# Changes to a minibinder against a halobacterial cupin

The target is a cupin domain-containing protein from Halobacteria.

Target sequence: MTLGAPERPMEPPERLAVGDWDDPVNVEQAYDGIERRVLCTDGEVMMVHYTVEESAVFPEHEHDETRQTVYVVKGAVELFGDYQRRLEAGDSFLVGPGVRHGVRGAVEHTELVDTFSPPIEEYAEK

Starting minibinder: QLTAEEAIDRFFEVAAERYERGPDDPEVKAAVREVRRDLQEAAARTDDEQMRELAESLVRSAQ

Folding the sequences together gives this model.
């Protein structure tokens, strides 16, 4: 039996990617009061976590090819653009290409989990 | 006259009311027209670029 340095961790199999919170693909301040953490991606789908401070704004925009889902993990947002609604924890939306959308933080601390298919490659670049 | 922040907050109040009562309610339509005007005027007055961009975006939403 050997008592030594640990071996390299086992790598995930092909077509499985793990998002380690402490080792994200990328972390950046997307906008004032909004942090984007790219959790995992595989060329087909990207998963992202956002924190959104109160009144922080993700500006109105649209995607050319990407479908985006958004799930409100905690807090609340005000969805705007082509449709307007307050969304709270547990609520979600799906936006397809060409639909204009943005969100504003509605409470002190909000967390979102988004998916993008196909990925928005710029989000993974440092 | 409303500040940009006040007009933005008012927009989201009106949007919630539109969601609840529907877009064809005359009081909702009047409120939408009013807040659209407030947003346009506030955007024209503010020196805050981010606030201006948001207000202008909401003018488009206040159709």
């Amino acid at each position: 039996m050997t008592l030594g340095a640990p071996e390299r961790p086992m790598e995930p199999p092909e077509r499985l990617a793990v998002g380690d919170w402490d080792d994200p693909v990328n972390v950046e301040q997307a906008y004032d009061g909004i942090e984007r953490r790219v959790l995992c991606t595989d060329g087909e789908v990207m998963m992202v976590h956002y924190t959104v401070e109160e009144s922080a704004v993700f500006p109105e925009h649209e995607h050319d090819e990407t479908r985006q889902t958004v799930y409100v993990v905690k807090g609340a947002v005000e969805l705007f653009g082509d449709y307007q609604r307050r969304l709270e924890a547990g609520d979600s939306f799906l936006v397809g290409p060409g639909v204009r959308h943005g969100v504003r933080g509605a409470v002190e601390h909000t967390e979102l989990v988004d998916t993008f298919s196909p990925p928005i490659e710029e989000y993974a670049e440092k | 006259q409303l500040t940009a922040e006040e007009a933005i907050d008012r927009f989201f109040e009106v949007a919630a009311e539109r969601y609840e009562r529907g877009p064809d309610d005359p009081e909702v339509k009047a409120a939408v027209r009013e807040v659209r005007r407030d947003l346009q005027e506030a955007a024209a007055r503010t020196d805050d670029e981010q606030m201006r961009e948001l207000a202008e975006s909401l003018v488009r939403s206040a159709q």

All structures and binding outcomes are predictions, untested by experiment.

## Q50L, L58N and R60K

These changes lie in the binder's helix 3. The starting design cannot be placed reliably on the target, so the old residues have no known partners. Predicted binding goes down, and the mutant's position is also uncertain, leaving no contacts to explain the loss.

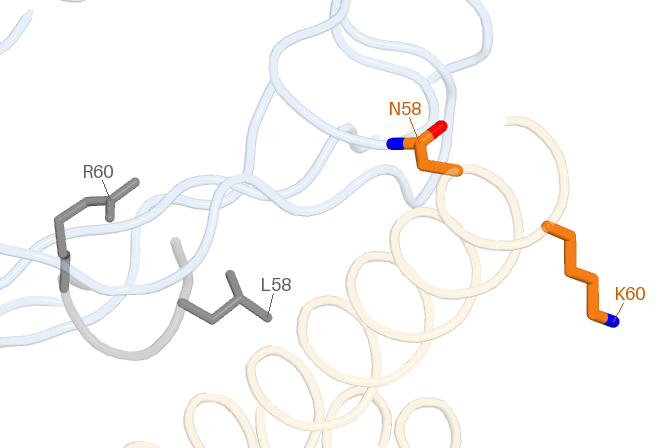
R60K and L58N on superposed binders, with old side chains gray and new ones orange; target residues, blue in close-ups, are too distant to be drawn. Here and below, any dashes link polar atoms that lie close in one sampled model; the discussion ignores those that don't recur across predictions.

## F11Q and S57L

Consider F11Q, which makes a helix 1 position polar, with S57L, which makes a helix 3 position hydrophobic. Relative to the starting design, predicted affinity is lowered. No dependable binding mode emerges.

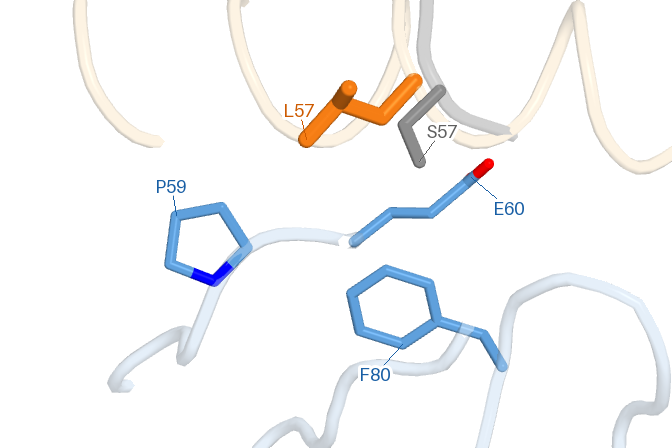
Binder change S57L with target P59, E60 and F80.

## F11W, R18P and L54R

Helix 1 receives a larger ring and a proline, and helix 3 a charge. The substitutions reduce computed affinity, and the pose stays unresolved. Proline may disturb the helix, though its effect is not isolated.

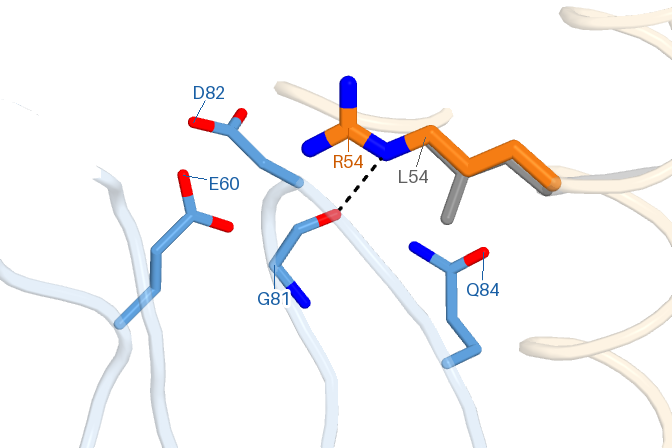
Binder change L54R, superposed, with target E60, G81, D82 and Q84.

## D9N and Q50R

This mutant removes a negative charge from helix 1 and adds a positive one to helix 3. It roughly matches the starting design in predicted binding and likewise lacks a reliable pose.

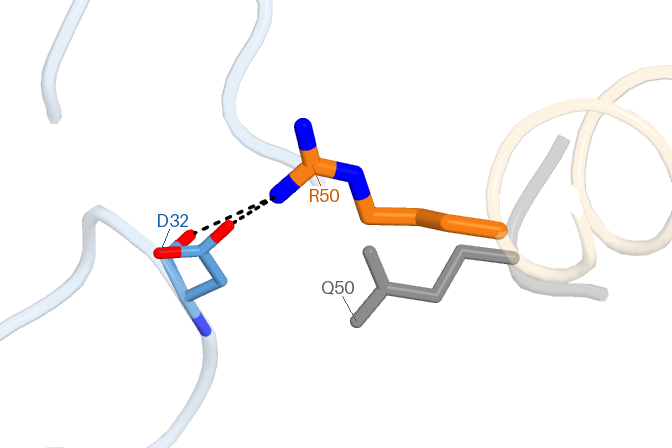
Binder change Q50R with target D32.

## R18M, Q50Y and L58F

Methionine enters helix 1 and aromatic rings enter helix 3. Modelled with the target, this mutant is seemingly a weaker binder. The added hydrophobic surface yields no definite interface.

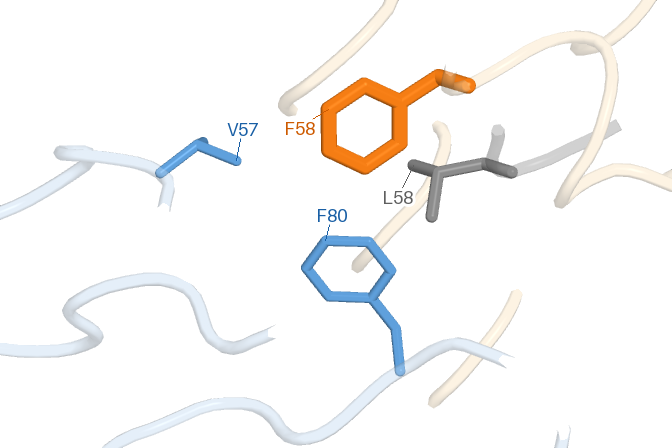
Binder change L58F with target V57 and F80.

## R18K and Y19F

These conservative helix 1 changes keep a positive charge and a ring. Predicted binding stays about the same, with placement still uncertain, so the starting design remains the best design so far.

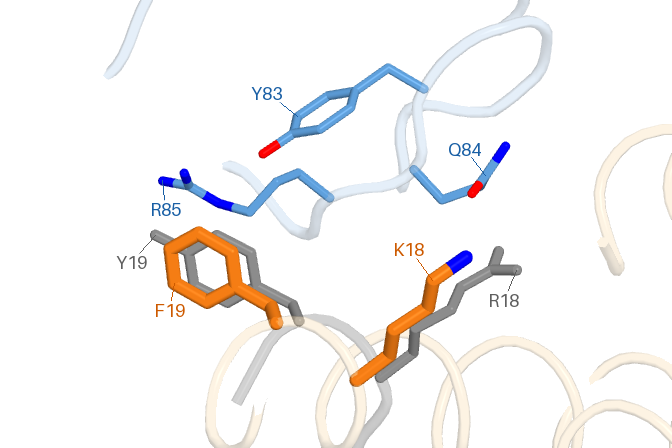
Binder changes Y19F and R18K with target Y83, Q84 and R85.

## F12V, Y19H and R60H

Consider shrinking F12 and placing histidines in helices 1 and 3. Expected affinity is lowered. Without a trustworthy pose, the cause cannot be traced.

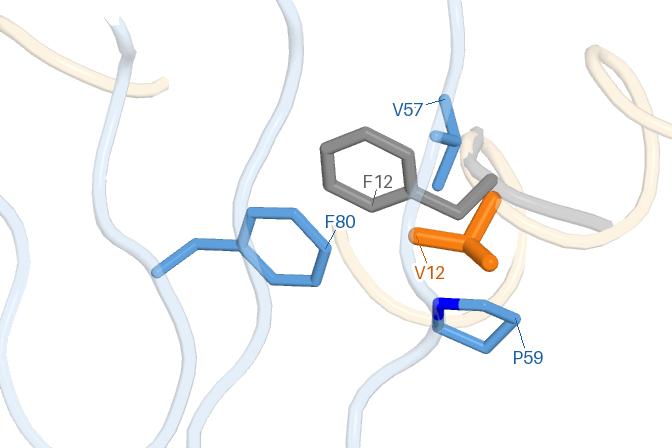
Binder change F12V, superposed, with target V57, P59 and F80.

## F11W, A15V and L58V

This mutant enlarges two helix 1 side chains and shortens one in helix 3. The substitutions reduce predicted affinity, again without a settled pose. Valine is a relatively poor helix former, which may contribute.

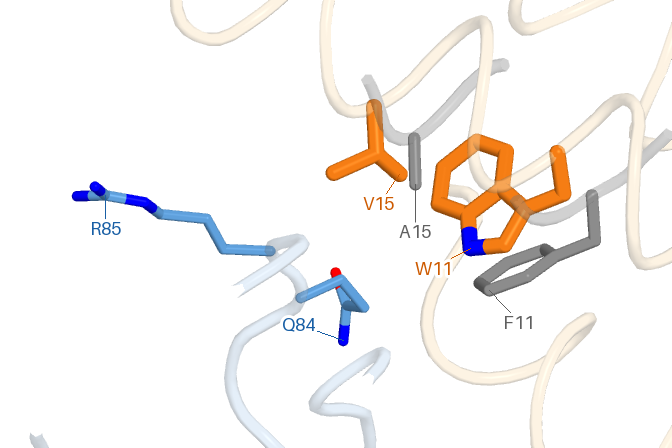
Binder changes A15V and F11W with target Q84 and R85.

## M51L and L54M

Methionine and leucine trade places in helix 3, where neither has a known target partner. The mutant far outperforms the starting design in predicted binding and becomes the best design so far.

A credible pose now appears. Binder M54 packs against target F80 and R104, while binder L51 only grazes target S55, V57 and R104. Flexible, unbranched methionine plausibly fits against the ring and the arginine's aliphatic stem better than leucine does, although neither change is tested alone.

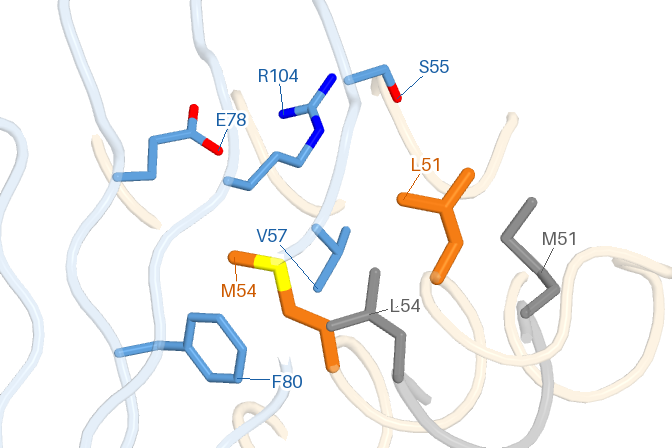
Binder changes L54M and M51L with target S55, V57, E78, F80 and R104.

## I8F, F12E and L51V

Binder I8 rests on target R104, binder F12 lies against target E78, L79, Q84, R85 and R86, and binder L51 makes only glancing contact. In the model, this mutant is a far weaker binder and loses its defined pose. A likely cause is that glutamate removes the ring's broad packing and brings negative charge near target E78, though the other changes may contribute.

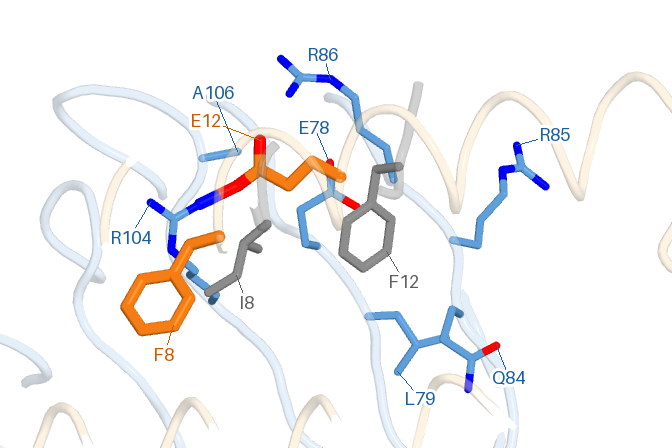
Binder changes F12E and I8F with target E78, L79, Q84, R85, R86, R104 and A106.

## E5D, R33E and V35I

Binder E5, in helix 1, packs against target S55 and R104, whereas R33 and V35, in helix 2, make no lasting target contact. Predicted binding goes up, and all three changes are carried forward.

Binder D5 now hydrogen-bonds to target S55 and forms a salt bridge with target R104. The shorter side chain seems to position its carboxylate better. The helix 2 residues remain out of contact, but an indirect contribution cannot be excluded.

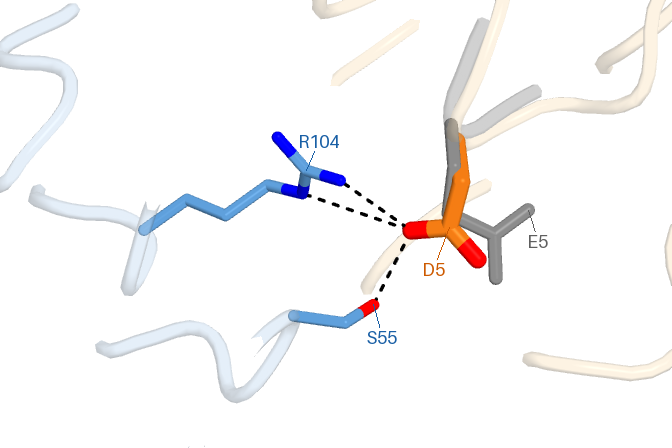
Binder change E5D with target S55 and R104.

## Y19R, D47E and D48N

Consider changing binder Y19, in helix 1, and loop residues D47 and D48, none of which touches the target consistently. Predicted affinity is raised, making this the best design so far.

Binder R19 hydrogen-bonds to the backbone of target Q84, and the unchanged binder S61 gains packing and a hydrogen bond with that same residue. The new loop residues stay off the interface. Arginine's reach may supply a bond that outweighs repulsion from nearby target R85, although the gain belongs to the changes together.

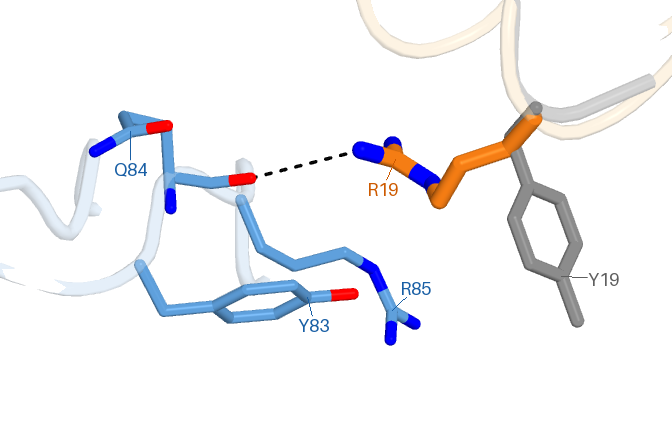
Binder change Y19R with target Y83, Q84 and R85.

## F12L and L58I

Binder F12 covers the target around L79 and R85, while binder L58 just brushes target F80 and Q84. The substitutions greatly reduce predicted affinity, and the pose becomes unreliable. Both keep hydrophobic character, so shape probably matters: leucine lacks the ring's flat face, and isoleucine branches closer to the backbone.

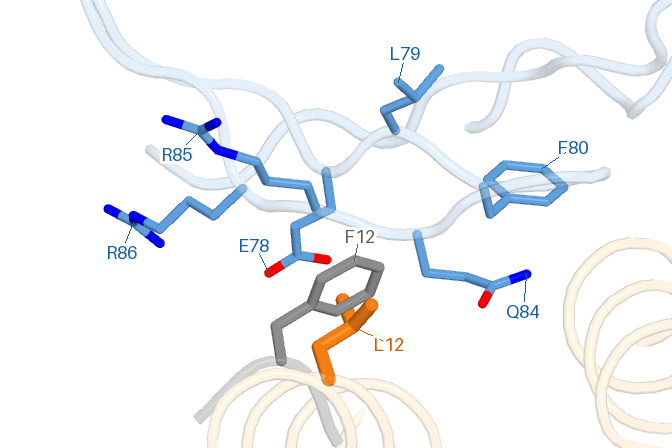
Binder change F12L with target E78, L79, F80, Q84, R85 and R86.

## D5S, R19H and L58G

Binder D5 bonds to target S55 and R104, binder R19 reaches the target Q84 backbone, and binder L58 is peripheral. The mutant falls far short of the best design so far in predicted binding, with no stable placement. Serine cannot form the salt bridge, histidine has less reach, and glycine may loosen helix 3; any could contribute.

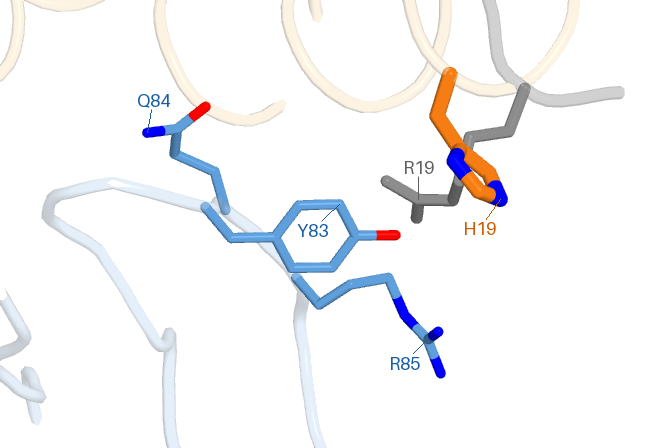
Binder change R19H with target Y83, Q84 and R85.

## F12E, L51G and R60M

Alongside the extensively packed F12, this mutant replaces binder L51, which skims target S55, V57 and R104, and binder R60, which skims target E60. It is modelled as a much weaker binder, with an uncertain pose. Glutamate again seems ill suited to the ring's site, and glycine may weaken the helix.

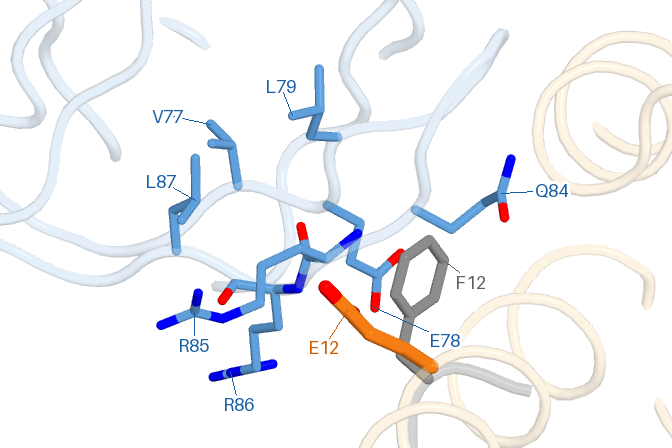
Binder change F12E, superposed on the earlier pose, with target V77, E78, L79, Q84, R85, R86 and L87.

## F12H, R19D and L58H

Binder F12, R19 and L58 all meet target Q84, through packing, a backbone hydrogen bond and light contact, respectively. Predicted binding drops sharply and the pose is no longer dependable. Histidine is a smaller, more polar ring than phenylalanine. Aspartate might complement target R85, but it cannot donate a hydrogen bond as arginine does.

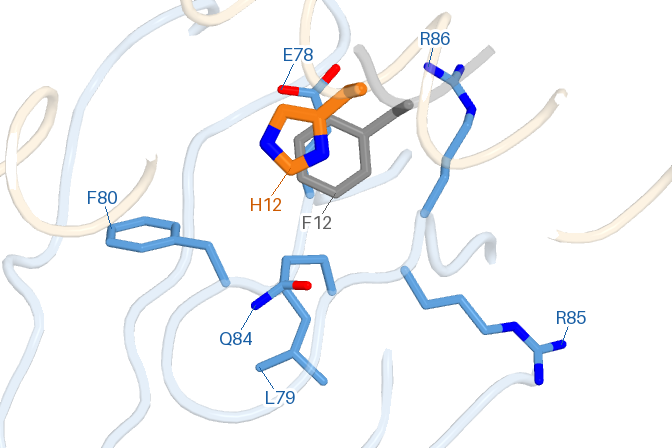
Binder change F12H with target E78, L79, F80, Q84, R85 and R86.

## D9E, R19W and M54Y

Consider changes to binder D9, which forms a salt bridge with target R104 while close to target E78; binder R19, bonded to target Q84; and binder M54, against target F80 and R104. Computed affinity is greatly lowered, with no clear binding mode. The rigid rings may fit poorly where flexible chains sat, and the longer acid may shift its charge unfavorably.

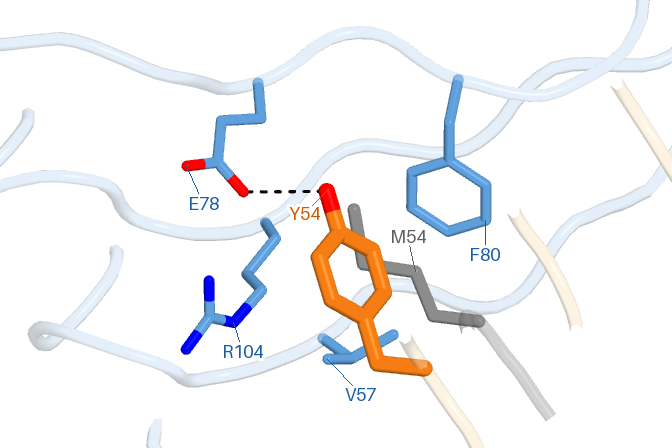
Binder change M54Y with target V57, E78, F80 and R104.

## D5R, F12V and L58V

These changes affect binder D5's bonds to target S55 and R104, binder F12's broad packing and binder L58's marginal contact. They strongly reduce predicted affinity and leave the pose undefined. Arginine would be expected to repel target R104, and valine offers much less surface than phenylalanine.

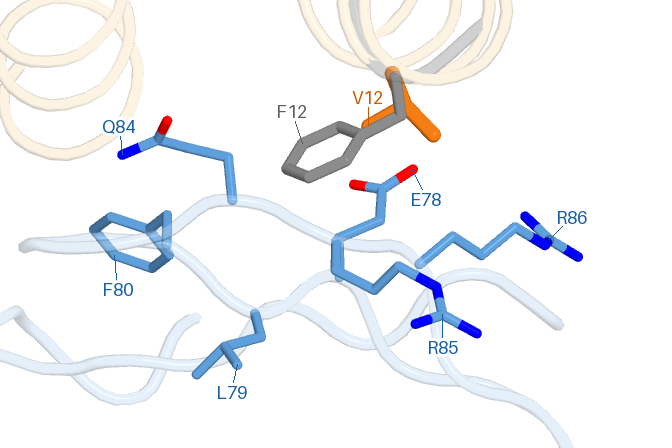
Binder change F12V, superposed on the earlier pose, with target E78, L79, F80, Q84, R85 and R86.

## Q50A, L58F and R60K

Binder Q50 packs against target V57. Binder L58 lightly touches target F80 and Q84, and binder R60 target E60. This mutant performs far worse than the best design so far in predicted binding and cannot be placed reliably. Lost packing at position 50 or crowding at 58 could be responsible, but these modest contacts do not clearly explain so large a decline.

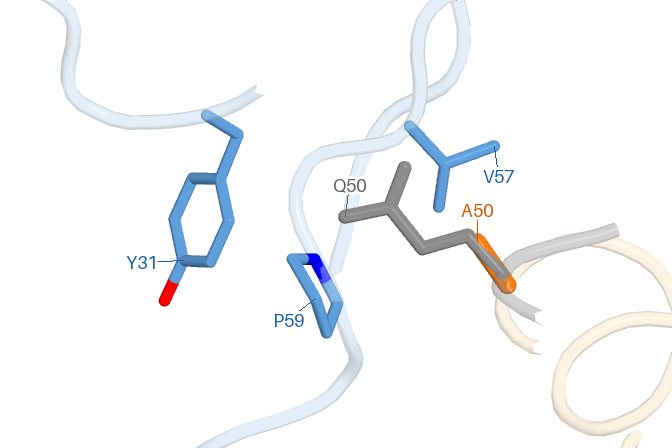
Binder change Q50A with target Y31, V57 and P59.

## The overall best design

The best design carries E5D, Y19R, R33E, V35I, D47E, D48N, M51L and L54M. It is predicted to bind far better than the start, with a well-defined interface.

Final sequence: QLTADEAIDRFFEVAAERRERGPDDPEVKAAVEEIRRDLQEAAARTENEQLREMAESLVRSAQ

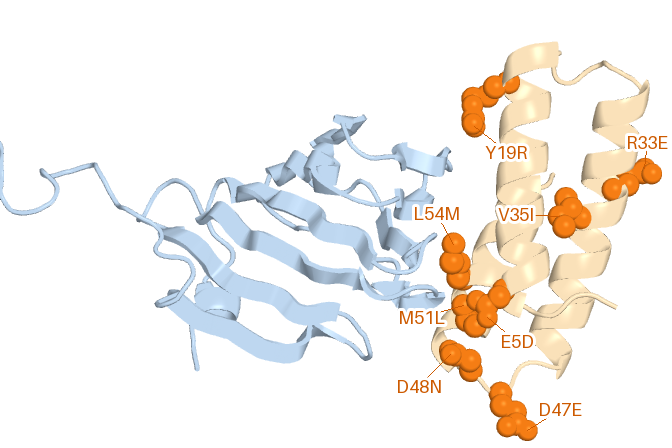
The final complex, with the target pale blue, the binder pale orange and side chains differing from the start as orange spheres.

## What this target wants from a binder

The predictions favor binder helices 1 and 3 lying against the target's strands and adjoining loops. Packing comes from phenylalanine at binder position 12, across target E78, L79 and Q84 to R86, and methionine at 54, against target F80 and R104, with the lightly touching leucine at 51 nearby. Binder I8, F11 and Q50 add packing on target R104, Q84 and V57, respectively.

The favored polar contacts are aspartates at binder positions 5 and 9 for target R104, with D5 also bonding to target S55, and a long hydrogen-bond donor, arginine, at 19 for the target Q84 backbone. Binder S57 bonds to target E60 and packs against target F80, while binder S61 bonds to target Q84.

The predictions disfavor smaller or polar residues at binder position 12, loss of the acid at 5, and arginine or tyrosine at 54. Every mutant replacing binder L58 also fares worse, despite its slight target contact. Because the changes always come in combination, these preferences remain inferences about individual positions.